The target is a DUF2147 domain-containing protein from Hyphomicrobiales, possibly a single domain of it. The binding site combines strands with neighbouring loops, and the binder is a nanobody.

Target sequence: MKKRIAVAFTLALAPAAACAETWMVVEGVDGKVKGSWTVNVAGPAINGAAAMKTERGMAVTYKVAGNAQGDNYVIQRIQPSDGVACTYVGKAAGPKAIKGTANCGRDNVRWTALRTN

Starting nanobody: QVQLVESGGGLVQAGGSLRLSCAASGSIFRILAMGWYRQAPGKQRELVAAIVDGDITIYADSVKGRFTLSRDNAKNTVYLQMNSLKPEDTAVYYCNVNDEEDYWGQGTQVTVSS

Numbering runs sequentially along each chain, not by an antibody scheme. However plausible they look, all structures and binding effects here are computed, not measured.

## Step 1: D53I, T57S, I58V

As a result of these CDR2 edits, predicted affinity drops sharply. In the starting binder, Asp53 forms salt bridges with target Lys99 and Arg110, Thr57 hydrogen-bonds through its backbone to target Lys34, and Ile58 rests on target Met24 and Leu114. The variant has no reliable pose, but losing both charge and hydrophobic bulk plausibly hurts.

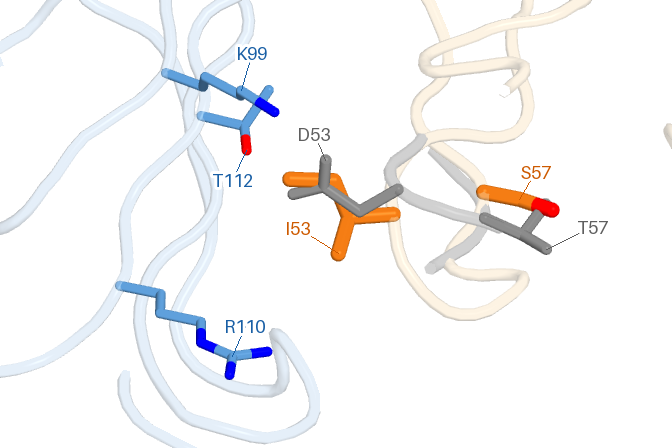
D53I and T57S, with old side chains gray, new ones orange, and target Lys99, Arg110 and Thr112 blue. These views use one predicted model apiece and draw its polar contacts as dashes; some don't hold up in repeat predictions, and the text doesn't count them.

## Step 2: N96P

With N96P in place, the binder is predicted to underperform the running best. Asn96 in CDR3 only grazes target Lys96, and the variant cannot be placed with confidence. Proline may distort the base of the loop.

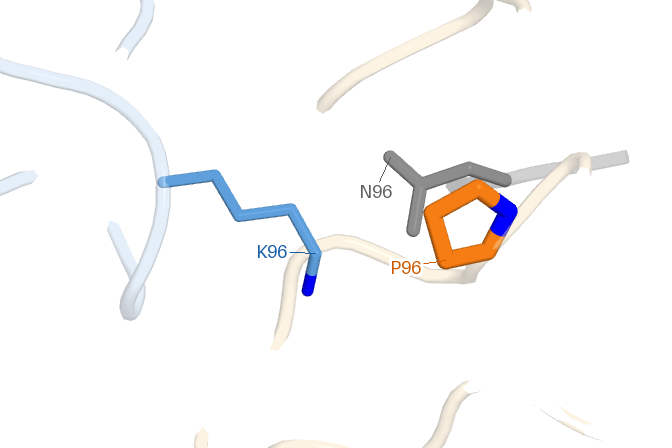
N96P beside target Lys96.

## Step 3: A33Q, V52N, N98V

Versus the running best, this variant is expected to bind much more weakly. Binder Ala33 and Val52 originally sit against target Leu114 and Thr112 respectively, while binder Asn98 hydrogen-bonds to the backbone of target Ala93. No dependable pose emerges; swapping polar and nonpolar character at all three positions may spoil the match.

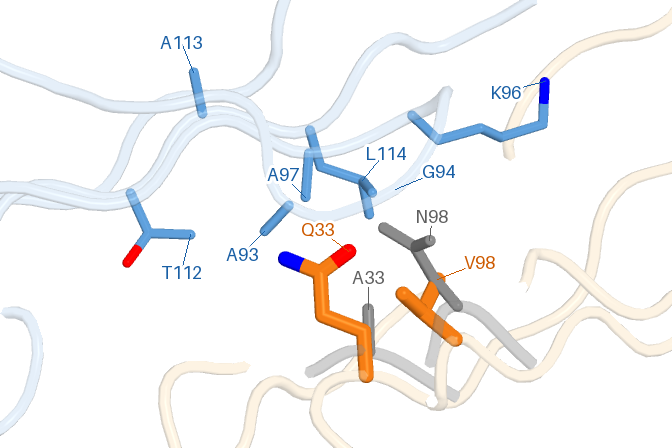
N98V and A33Q laid onto the earlier pose, near target Ala93, Lys96 and Leu114.

## Step 4: L32H, A33F, N96Y

The affinity prediction for this trio is sharply down. CDR1 residues Leu32 and Ala33 lie against target Ala93 and Leu114 beforehand, and binder Asn96 skims target Lys96. Three rings might crowd the interface, though the new geometry is uncertain.

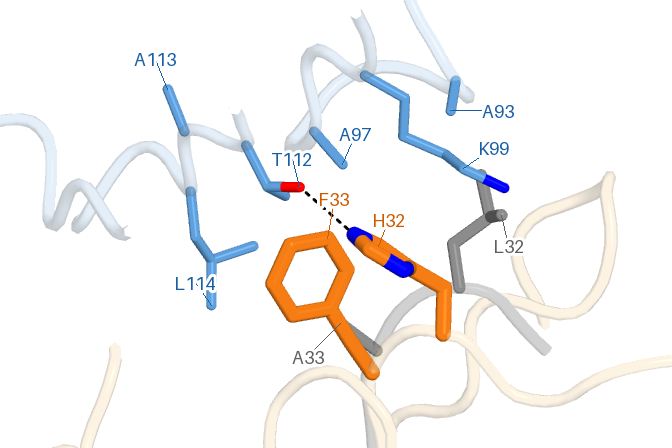
A33F and L32H with target Ala93, Lys99 and Leu114.

## Step 5: E100G

As a result of E100G, computed affinity falls steeply. Glu100 in CDR3 hardly reaches target Gly94 and Pro95, so its contacts do not explain the loss. Glycine may loosen the loop, but there is no trustworthy pose to check.

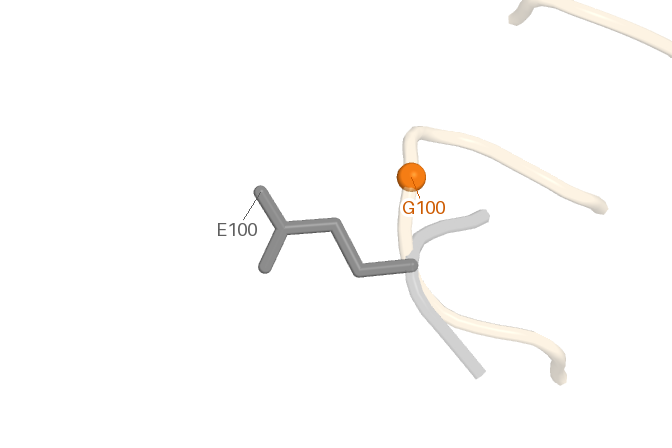
E100G, with no target residue close enough to draw.

## Step 6: A33Y, I58Y, D102S

With these edits in place, the modelled binder falls far short of the running best and finds no convincing pose. Asp102 in CDR3 contacts target Pro95 and makes a salt bridge to target Lys96, which serine cannot do. Tyrosines may also be too bulky where binder Ala33 and Ile58 meet target Leu114.

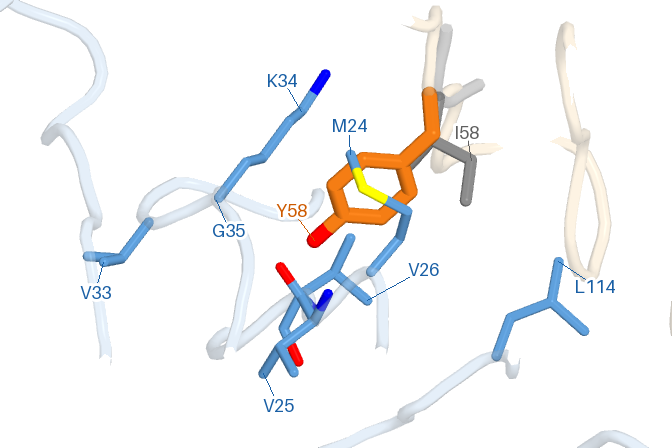
I58Y laid onto the earlier pose, near target Met24, Val26 and Leu114.

## Step 7: L32N

Versus the running best, the L32N variant is predicted to be much the stronger binder. Leucine at this CDR1 position simply leans on target Ala93. Asparagine keeps that contact, hydrogen-bonds to the same residue's backbone, and both touches and hydrogen-bonds to target Lys99. A small amide seems well suited to exposed backbone beside a lysine.

Elsewhere, binder Val52 gains contact with target Leu114, and binder Asn98 with target Lys96, including a hydrogen bond to its backbone. L32N is carried forward.

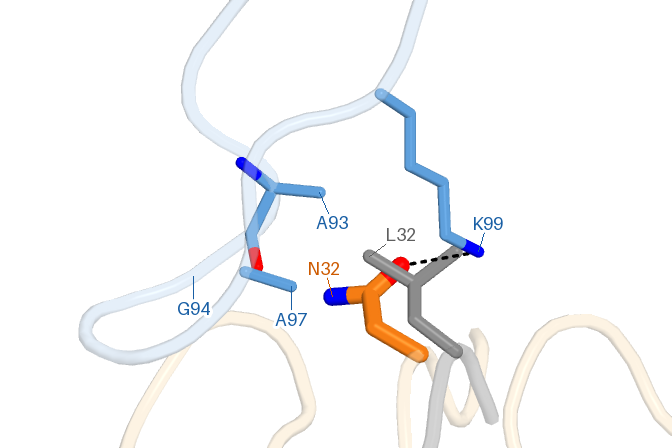
L32N with target Ala93, Gly94, Ala97 and Lys99.

## Step 8: V52A, N96S, E101V

For this set, the predicted affinity is heavily down, and the pose is unresolved. Alanine may be too short to reach target Leu114 as binder Val52 does. Binder Asn96 and Glu101 only brush the target beforehand, but their edits could contribute too.

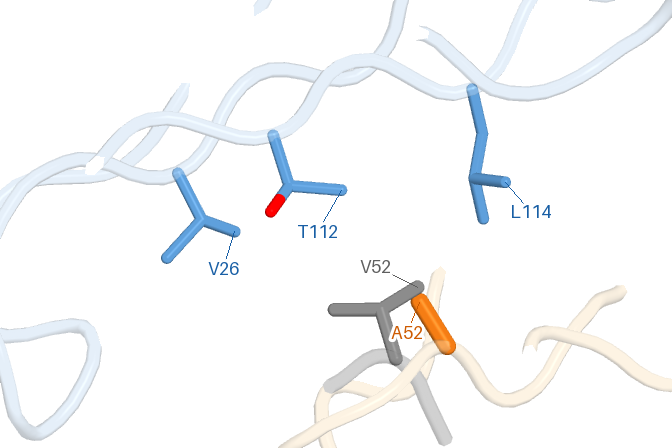
V52A with target Val26, Thr112 and Leu114.

## Step 9: T57I, N98D, E101R

As a result of these edits, modelled affinity decreases greatly. Binder Asp98 gains a salt bridge to target Lys96, Ile57 keeps the backbone bond to target Lys34, and Arg101 stays peripheral. However, framework Leu47 loses its packing and backbone hydrogen bond with target Thr116, and framework Tyr37 leaves target Asn117. A new salt bridge does not guarantee a better interface overall.

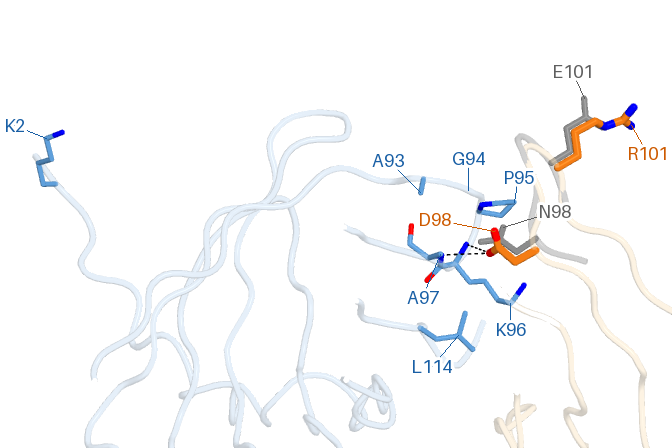
N98D and E101R with target Gly94, Pro95, Lys96 and Ala97.

## Step 10: N32I, I56V, Y59L

With these three in place, the binder is expected to trail the running best badly. Binder Ile32 still touches target Ala93 and Lys99 but loses both hydrogen bonds, a likely cost. In CDR2, Val56 keeps its predecessor's partners, Leu59 loses a faint contact with target Met24, and Val52 and Ile58 both come off target Leu114.

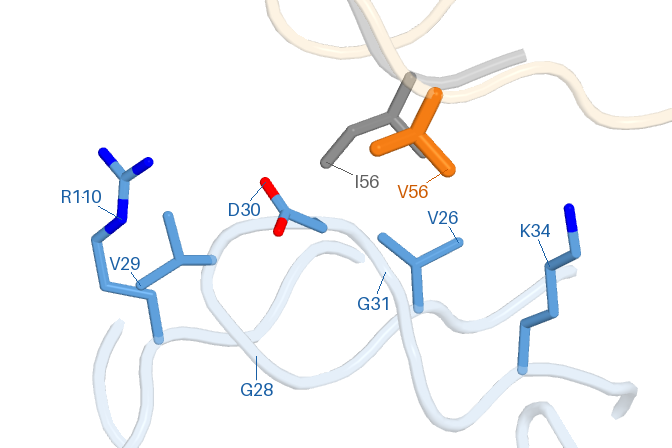
I56V with target Val26, Asp30 and Gly31.

## Step 11: F29S, N32Y, N98G

Versus the running best, this variant is the weaker binder by prediction. Binder Tyr32 lies over target Ala93, Gly94 and Ala97 without asparagine's hydrogen bonds, and binder Gly98 gives up those to the backbone of target Ala93 and Lys96. These losses probably matter more than binder position 29, which has no lasting contact either way.

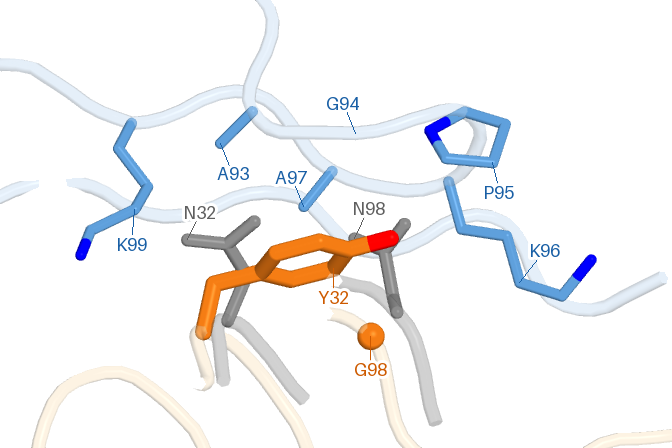
N32Y and N98G with target Ala93, Lys96 and Lys99.

## Step 12: D55N, N98D, D99K

The affinity prediction for this combination is up. In CDR3, Asp98 loses the bond to target Ala93 but gains a salt bridge to target Lys96, which binder Asn96 now hydrogen-bonds as well. Binder Asn55 just reaches target Asp30, perhaps easing repulsion between acids, while binder Lys99 remains marginal.

All three edits are carried forward, despite some lost contacts at binder Tyr37, Leu47 and Val52. N98D also appears in the much poorer step 9 variant, so the accompanying edits evidently matter.

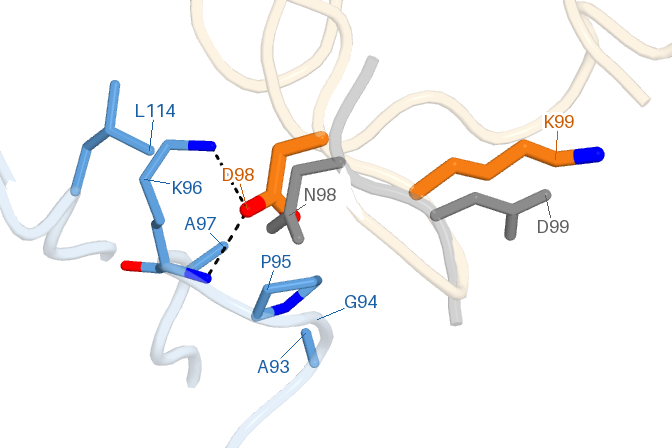
N98D and D99K with target Ala93, Gly94, Pro95 and Lys96.

## Step 13: E101K

After E101K, predicted affinity holds about level. Either side chain only skims target Pro95, which may be why this CDR3 position tolerates a charge reversal. The running best is unchanged.

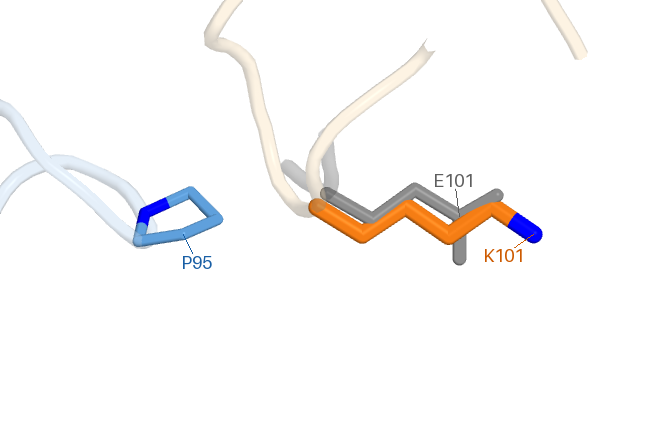
E101K beside target Pro95.

## Step 14: N32D, I56R, E101A

With these edits in place, the binder is computed to lag far behind the running best. Binder Asp32 forms a salt bridge with target Lys99 but loses the backbone bond to target Ala93. Binder Arg56 leaves target Asp30 and Gly31 and approaches target Arg110, where repulsion is likely. Binder Ala101 stays at the fringe.

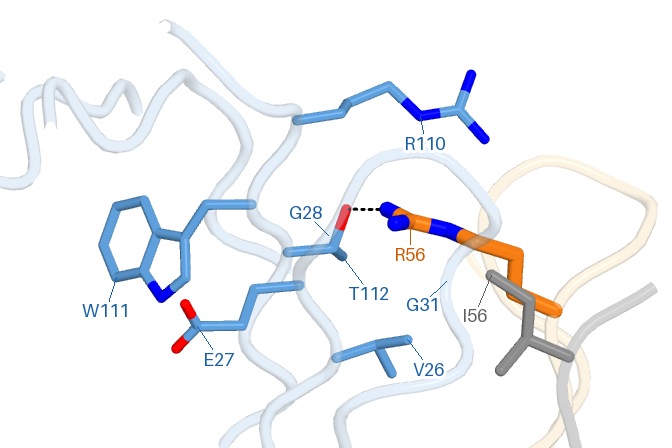
I56R with target Val26, Gly31 and Arg110.

## Step 15: T57P, E100D, E101K

Versus the running best, this variant is predicted to bind more strongly. Pro57 keeps the backbone bond to target Lys34 and may stiffen CDR2. Binder Asp100 and Lys101 scarcely touch target Pro95, but binder Asp98 now settles against it, while binder Leu47 loses target Leu114.

Since E101K alone is neutral, the gain probably involves T57P, E100D or the combination. All three are carried forward.

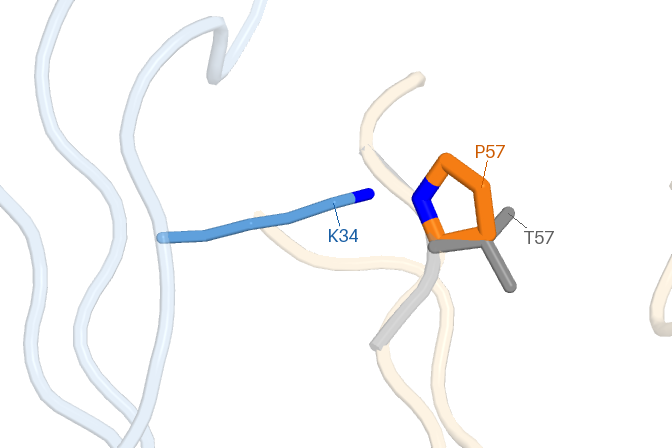
T57P beside target Lys34.

## Step 16: Y59R, N96Q, K101I

Here the computed affinity is down, and the edits are not kept. Binder Gln96 loses asparagine's hydrogen bond to target Lys96, and binder Asp98 loses its salt bridge and its contact with target Pro95. Binder positions 59 and 101 remain peripheral, so the longer amide is a plausible cause, though it is not isolated.

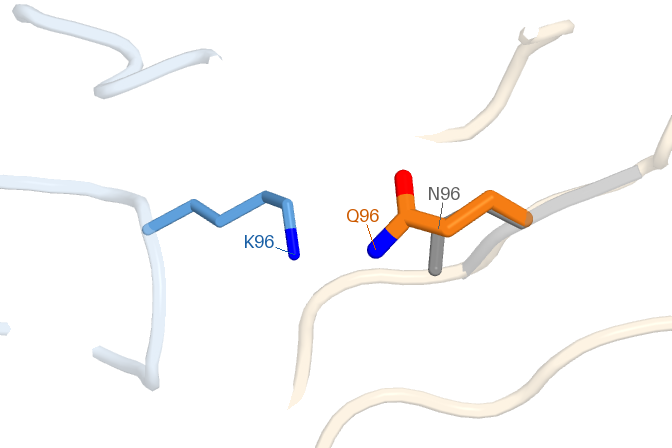
N96Q beside target Lys96.

## What this target wants

The overall best is the step 15 design, carrying L32N, D55N, T57P, N98D, D99K, E100D and E101K. It is predicted to bind far better than the start, with a confidently modelled interface.

Final nanobody: QVQLVESGGGLVQAGGSLRLSCAASGSIFRINAMGWYRQAPGKQRELVAAIVDGNIPIYADSVKGRFTLSRDNAKNTVYLQMNSLKPEDTAVYYCNVDKDKDYWGQGTQVTVSS

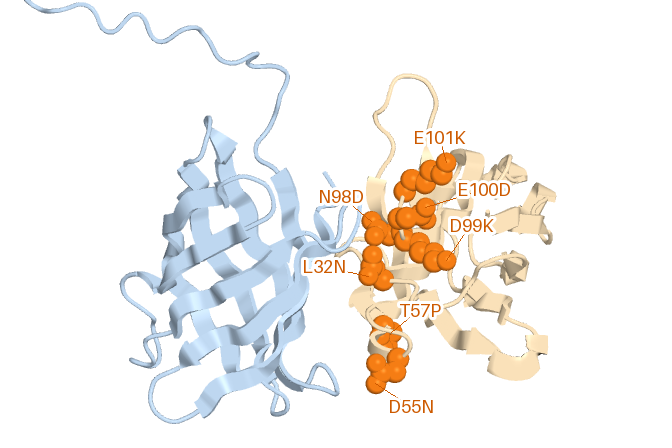
The final complex, with the target pale blue, the binder pale orange and side chains that differ from the start as orange spheres.

The predictions favor short polar side chains around two target lysines. Binder Asn32, the only edit shown to help on its own, links target Lys99 and the Ala93 backbone, and binder Asp53 pairs with the same lysine. Binder Asn96, Asp98 and Asp102 surround target Lys96, supported by framework Tyr37.

Along the strands, they favor modest hydrophobic side chains: binder Ala33 on target Leu114, Val52 on Thr112, Ile56 on Val26 and Ile58 on Met24. Binder position 57 bonds through its backbone and accepts proline.

On the binder, the predictions argue directly against Pro96 and Gly100. More tentatively, because these edits come in groups, they discourage bulk at 33, a positive charge at 56, removing the acids at 53 or 102, and giving up the hydrogen bonds at 32 or 98.